Mutating a nanobody against Replication protein A3

The target is Replication protein A3 from Araneoidea: MDEPIYKRVASSSLSQHVGKPVTLLGEFDQLEPSGRMFTLKTSLNSTVTVQLQDPVQDMLEGIVEVQGILSNSNTLQCEKIVNYPARLSDKFDLSLYNEVLTLAERLPSHFVTGL

The starting nanobody, numbered sequentially along its chain, is: QVQLQESGGGLVQAGGSLRLSCAASERIDSLLLVGWFRQGPGKEREFAAAIILLFDDTYYADSVKGRFTISRDNDKNTVYLQMNSLKPDDTAVYYCAAISINSKYKNKPRSFLDYWGQGTQVTVSS

Here is the predicted structure of the unmutated complex.
Amino acid sequence: MDEPIYKRVASSSLSQHVGKPVTLLGEFDQLEPSGRMFTLKTSLNSTVTVQLQDPVQDMLEGIVEVQGILSNSNTLQCEKIVNYPARLSDKFDLSLYNEVLTLAERLPSHFVTGL
Amino acid sequence: QVQLQESGGGLVQAGGSLRLSCAASERIDSLLLVGWFRQGPGKEREFAAAIILLFDDTYYADSVKGRFTISRDNDKNTVYLQMNSLKPDDTAVYYCAAISINSKYKNKPRSFLDYWGQGTQVTVSS
Repeated sequence: MDEPIYKRVASSSLSQHVGKPVTLLGEFDQLEPSGRMFTLKTSLNSTVTVQLQDPVQDMLEGIVEVQGILSNSNTLQCEKIVNYPARLSDKFDLSLYNEVLTLAERLPSHFVTGL
Repeated sequence: QVQLQESGGGLVQAGGSLRLSCAASERIDSLLLVGWFRQGPGKEREFAAAIILLFDDTYYADSVKGRFTISRDNDKNTVYLQMNSLKPDDTAVYYCAAISINSKYKNKPRSFLDYWGQGTQVTVSS
């Protein structure tokens, strides 16, 4: 059995990946007191709930990358967390990142004219 | 304002290899995505390969997957396209193009790219 590929998915494409292993990138929002759930802002208007089996061990801040199974369009059953340095968060345009992902995912199937 | 300059094109026999370079006038840390596009004789410009620089996530057109590899060297402000097992159908002008990390393309069509190079010719003889 091959291991699942945790495809990097734009916030606008989450509903198309329900039930699938994904990689999401977002800005850390809030951590529940239990440490077993936190939220990520994946775009200006989108928040994803990240659920954990064990309480988070590291301090979360700034841009956070998570890998897991997307149980519905706004909830991820987390398997791995990557926390990026704060300097990345200061200059990083998350909404542009999501638009670039959308572009990159569609490019293999399109001819691109006159950009 | 970023300027992009391609180099490394030329004439090569089928089955051969070339490496294209896309040199940027500013640090490539200021770019979010760099892509390679190509336009063959009488054809529309088409996507070949792209890299999201922050994460080194790479994307390839089906026609080049397994044969082309996109990479980067931050110290040289350059993105490369290694082209192996070249076919006559790969004959085209190859352009690099980029989106800035601070771009205002949030609400633009998915085919928008901020900066384009002038192109380098690749010719694959049979």

Nothing here is measured in a lab; every structure and every outcome is a computed prediction.

Q: In the binder's CDR3, Phe112 just grazes the target's Glu99, Leu103 and Leu115. Do you expect F112Y to leave the target bound more firmly than the starting design does?

A: No, about as firmly, in the prediction. The tyrosine grazes only Leu115, and its added hydroxyl seems to find nothing useful. The starting design remains the running best.

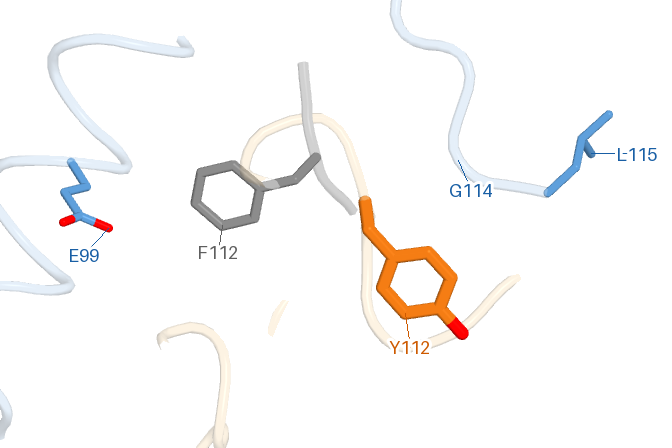
F112Y is shown with the old side chain in gray, the new one in orange, and target Glu99, Gly114 and Leu115 in blue. Throughout, dashed lines are the polar contacts of just the one model drawn; the discussion ignores those that don't recur across predictions.

Q: Tyr59 in CDR2 rests on target Ala104, while Arg110 in CDR3 has no settled partner. Would you rate Y59F with R110Y as positive, negative or null for predicted affinity?

A: Null, most likely, so neither is kept. Phe59 still rests on Ala104, suggesting that this contact needs no hydroxyl, and Tyr110 only brushes target Thr113.

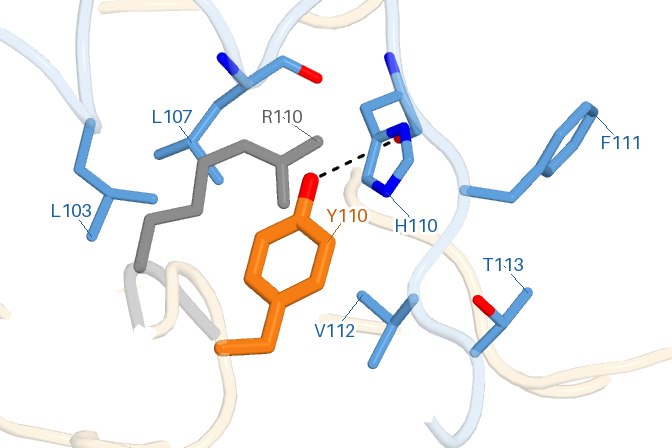
R110Y is shown near target Leu103, Leu107, His110, Phe111, Val112 and Thr113, with the old binder laid onto the new pose.

Q: Consider F55L with D57E in CDR2. Phe55 lies against target Arg8, Leu25, Tyr84 and Tyr97, and Asp57 forms a salt bridge with Arg8. Does the pair raise, lower or preserve predicted binding?

A: It lowers it, and both are dropped. The variant cannot be placed reliably, so its contacts are unknown. Leucine may fill the ring's space poorly, or the longer glutamate may misalign the salt bridge; this trial cannot separate the two.

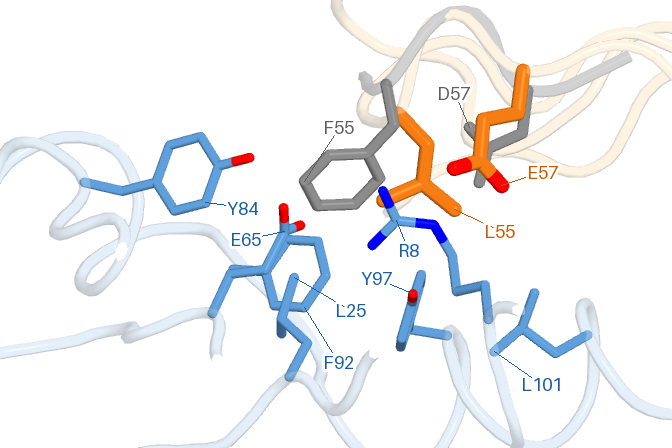
F55L and D57E are laid onto the earlier design's pose, among target Arg8, Leu25, Glu65, Tyr84, Phe92, Tyr97 and Leu101.

Q: Ile99 in CDR3 sits against Leu96 and Val100 on a target helix. I'm curious what you think: does I99V hold the target more firmly than the running best?

A: No, the modelled grip is much the same, and isoleucine stays. Valine, shorter by a methyl group, still meets Leu96 but no longer Val100, a loss the interface apparently tolerates.

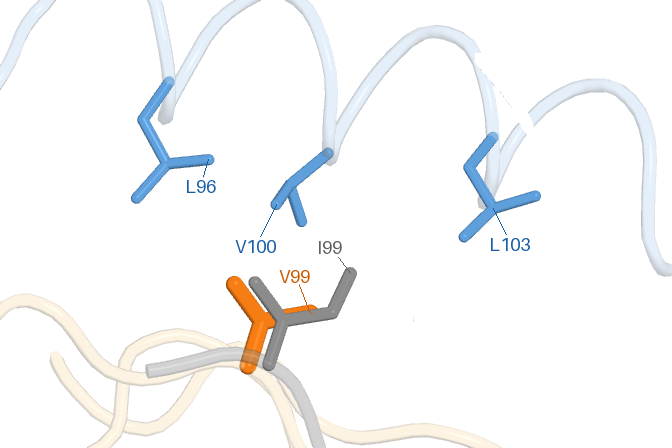
I99V is shown beside target Leu96, Val100 and Leu103.

Q: Lys106 in CDR3 leans on target Glu99. Is K106Y positive, negative or null for computed affinity?

A: Negative, most likely, so lysine stays. No trustworthy pose emerges to explain why. A bulky tyrosine may be harder to accommodate here than a flexible lysine.

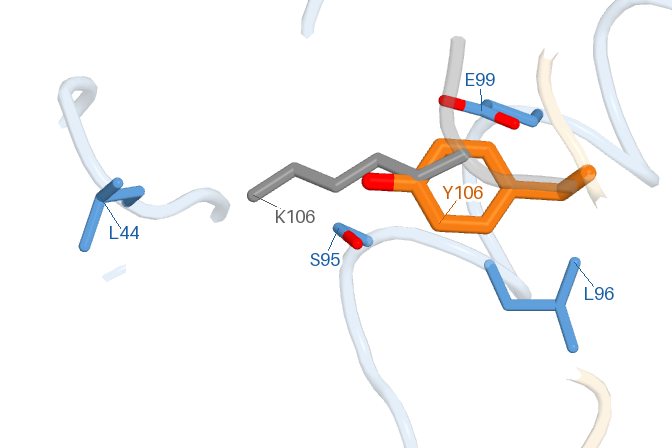
K106Y is laid onto the earlier design's pose, near target Leu44, Ser95, Leu96 and Glu99.

Q: Consider L54P, which replaces a CDR2 leucine lying against Phe92 in a target loop. Does it raise, lower or preserve predicted binding?

A: It raises it, and L54P enters the running best. Pro54 only skims target Leu88 and Phe92, so the contacts do not explain the gain. Proline restricts the backbone and may favor a loop shape that suits its neighbor Phe55.

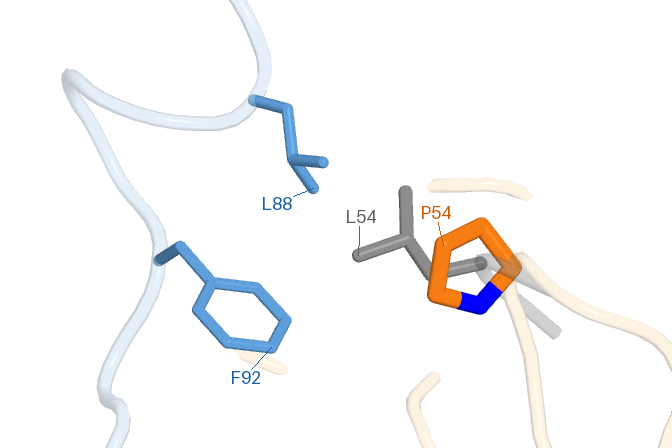
L54P is shown beside target Leu88 and Phe92.

Q: In this running best, the binder's Lys106 forms a salt bridge with target Asp93. Would you expect K106H to leave the target bound more firmly?

A: No, about as firmly by prediction, and it is not kept. His106 makes no lasting target contact, so the salt bridge looks dispensable. That suggests the earlier setback with tyrosine involves something beyond the loss of lysine's charge.

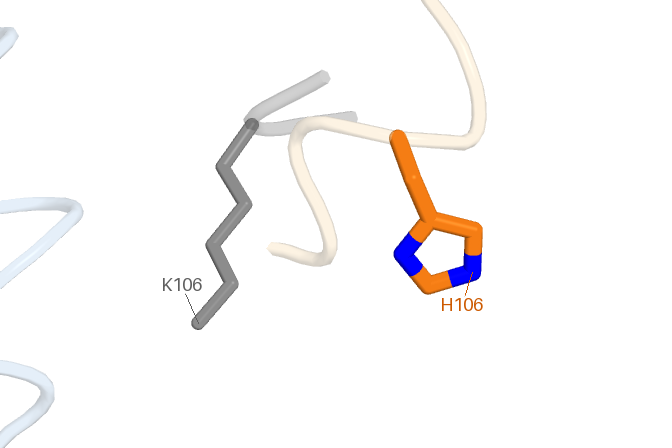
K106H is shown with the old binder laid onto the new pose and no target residue close enough to draw.

Q: Ser111 in CDR3 lightly touches Thr113, Gly114 and Leu115 at the target's tail. How would you rate S111G for predicted affinity: positive, negative or null?

A: Null, most likely, and serine stays. Gly111 skims target Leu103 and Val112. Elsewhere, binder Tyr105 gains a contact with target Glu99, while binder Phe37, Glu46 and Lys106 lose theirs with target Val112, Phe111 and Asp93, respectively. The contacts seem to rearrange without net benefit.

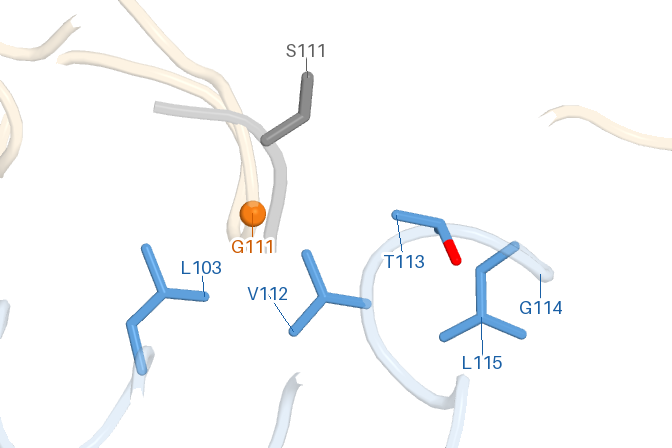
S111G is shown with target Leu103, Val112, Thr113, Gly114 and Leu115.

Q: Ile101 in CDR3 makes a hydrophobic contact with target Phe92. I'd welcome your view: does I101K bind the target more firmly than the running best?

A: Yes, more firmly in the prediction, and I101K is carried forward with L54P. Lys101 merely brushes target Leu96, so the contacts offer no clear reason. Perhaps the position is exposed enough to suit a flexible, charged side chain.

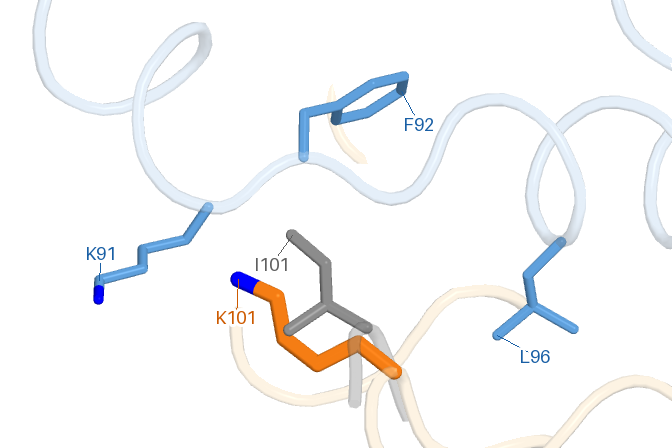
I101K is shown near target Lys91, Phe92 and Leu96.

Q: Ile52 in CDR2 now meets Val100, Leu101 and Ala104 on the target helix. Binder Arg110 forms a salt bridge with target Glu99 and lies along Leu103. Is I52V with R110I positive, negative or null for modelled affinity?

A: Positive, most likely, and both join the running best. Val52 keeps Val100 and Leu101, while Ile110 settles against target Leu103 and Leu107 with no salt bridge. Compact hydrophobic side chains plausibly suit this greasy stretch of helix, though neither mutation can be credited alone.

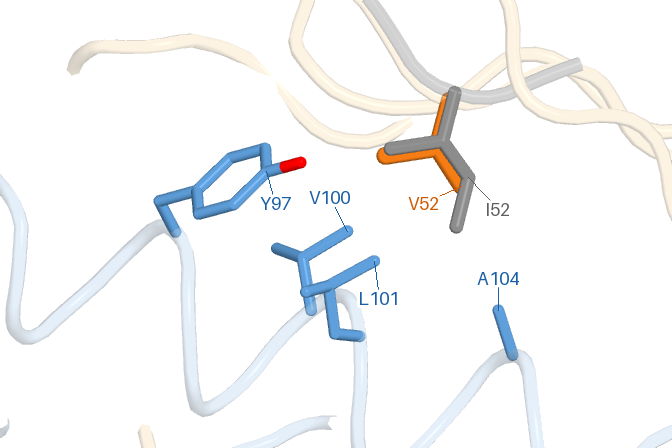
I52V is shown with target Tyr97, Val100, Leu101 and Ala104.

Q: Consider F55G with Y59T in CDR2. Phe55 nestles among target Arg8, Leu25, Tyr84, Leu88 and Tyr97, and Tyr59 covers target Ala104. Is predicted binding raised, lowered or preserved?

A: It is lowered sharply, and both are dropped. Gly55 scarcely reaches Arg8, Thr59 only grazes target Ala104 and Pro108, and binder Pro54 loses contact with target Phe92. Removing the rings probably leaves hydrophobic surface uncovered. Both trials that replace Phe55 fare worse, although each includes another mutation.

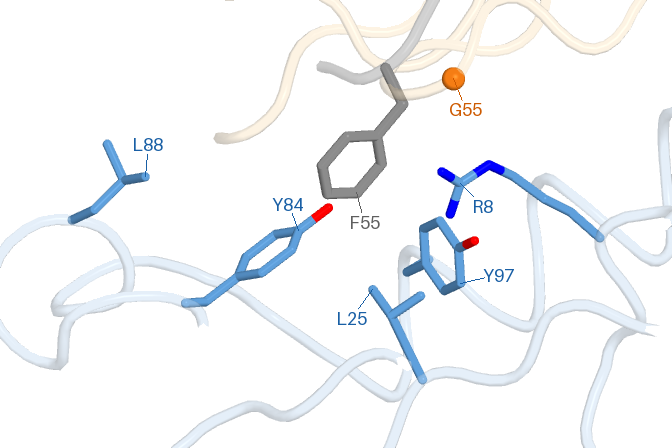
F55G is shown among target Arg8, Leu25, Tyr84, Leu88 and Tyr97.

Q: Leu33 in CDR1 presses on target Val100, and Ser103 in CDR3 just reaches target Leu96. Do you think L33D with S103R leaves the target bound more firmly?

A: No, far less firmly by prediction, and neither is kept. There is no dependable pose to inspect. Burying aspartate's charge against a hydrophobic helix would be costly, but the larger arginine could also contribute.

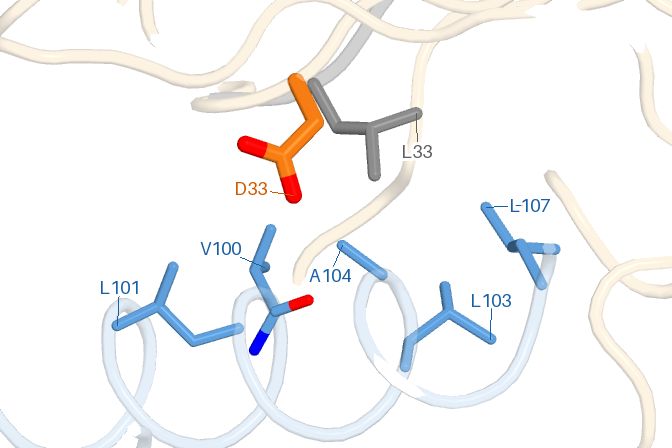
L33D is laid onto the earlier design's pose, beside target Val100, Leu101, Leu103, Ala104 and Leu107.

Q: In the present running best, binder Phe112 has no consistent target contact. In this setting, is F112Y positive, negative or null for predicted affinity?

A: Null, most likely, and phenylalanine stays. Tyr112 finds no steady partner either, and binder Pro54 loses contact with target Phe92. Once more, the hydroxyl appears to add nothing.

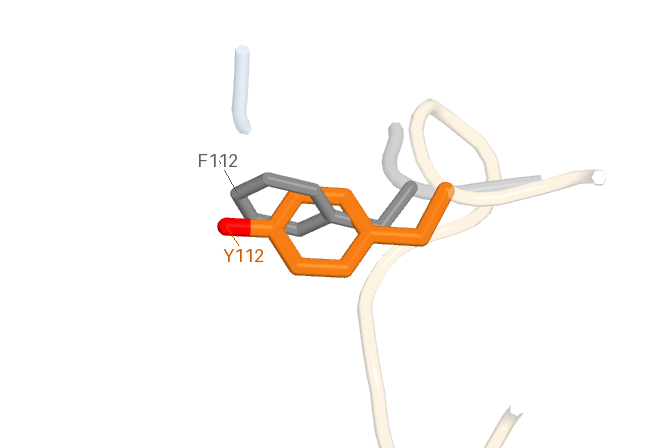
F112Y is shown with no target residue close enough to draw.

Q: Consider K108D with D114E, at CDR3 positions where neither residue steadily touches the target. Does the pair raise, lower or preserve computed binding?

A: It raises it, and both are carried forward. Neither new residue steadily touches the target, but other contacts shift. Binder Tyr59, Tyr105 and Pro109 gain target Glu105, Glu99 and Leu103, respectively, while binder Pro54, Lys106 and Ile110 lose target Phe92, Glu99 and Leu103. The effect is probably indirect, perhaps a resettling of CDR3, and cannot be assigned to either mutation.

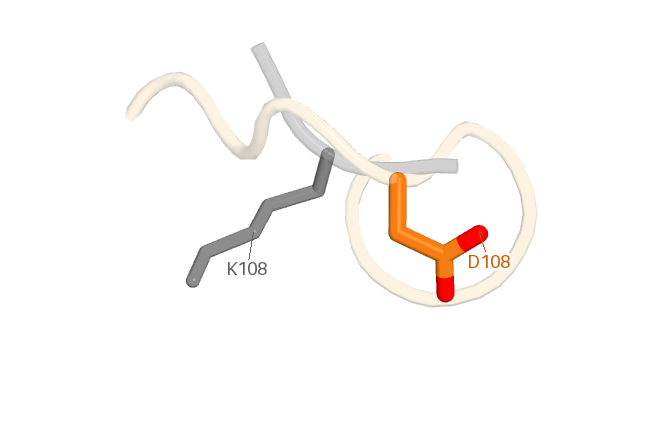
K108D is shown with no target residue near enough to appear.

Q: Binder Val52 sits against target Val100 and Leu101. I'm curious whether you expect V52F to hold the target more firmly than the running best.

A: No, the predicted hold is much weaker, and valine stays. Phe52 meets target Tyr97 and Val100 but leaves Leu101, and binder Leu113 loses target Leu103. Since isoleucine and valine both fit here, the ring is probably too bulky and disturbs how the binder sits on the helix.

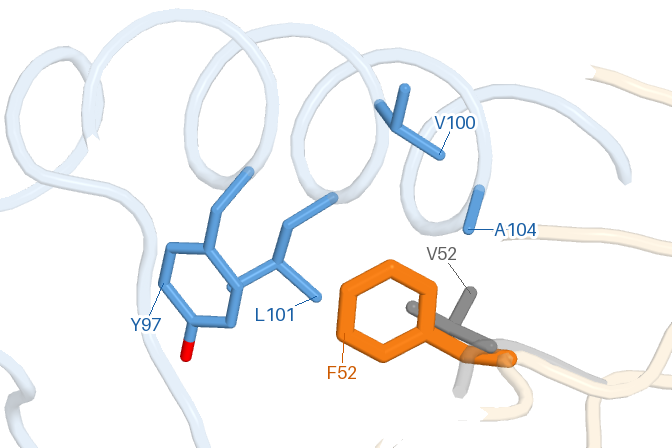
V52F is shown with target Tyr97, Val100, Leu101 and Ala104.

The best design overall carries I52V, L54P, I101K, K108D, R110I and D114E. It fares far better than the start in the predictions, and its interface is modelled with confidence.

Its sequence is: QVQLQESGGGLVQAGGSLRLSCAASERIDSLLLVGWFRQGPGKEREFAAAIVLPFDDTYYADSVKGRFTISRDNDKNTVYLQMNSLKPDDTAVYYCAAISKNSKYKNDPISFLEYWGQGTQVTVSS

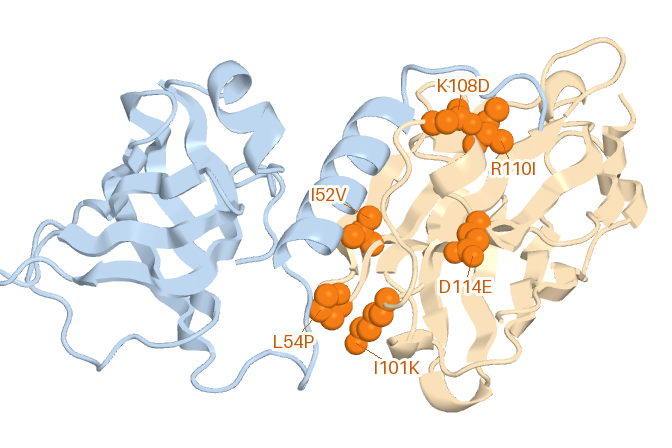
The whole final complex is shown with the target in pale blue, the binder in pale orange and the side chains that differ from the start as orange spheres.

What, then, does this target want? The predictions favor hydrophobic cover for its helix from Leu96 to Leu107. In the final complex, binder Leu32, Leu33, Val52 and Ile99 gather around target Val100. Binder Phe112 now joins them and, with Pro109 and Leu113, covers target Leu103. Binder Tyr59 lays a ring over target Ala104, while the framework's Phe37, Phe47 and Trp116 extend the cover from target Leu107 to Leu115. Around target Arg8, the predictions favor keeping the binder's aromatic Phe55 together with the salt bridge from Asp57.

On the binder, they also favor a compact aliphatic side chain at 52, proline at 54 and lysine at 101. Isoleucine at 110, aspartate at 108 and glutamate at 114 have support only from paired mutations. They argue against phenylalanine at 52 and tyrosine at 106 and, less certainly because those mutations come in pairs, against stripping the CDR2 rings or putting a charge at 33.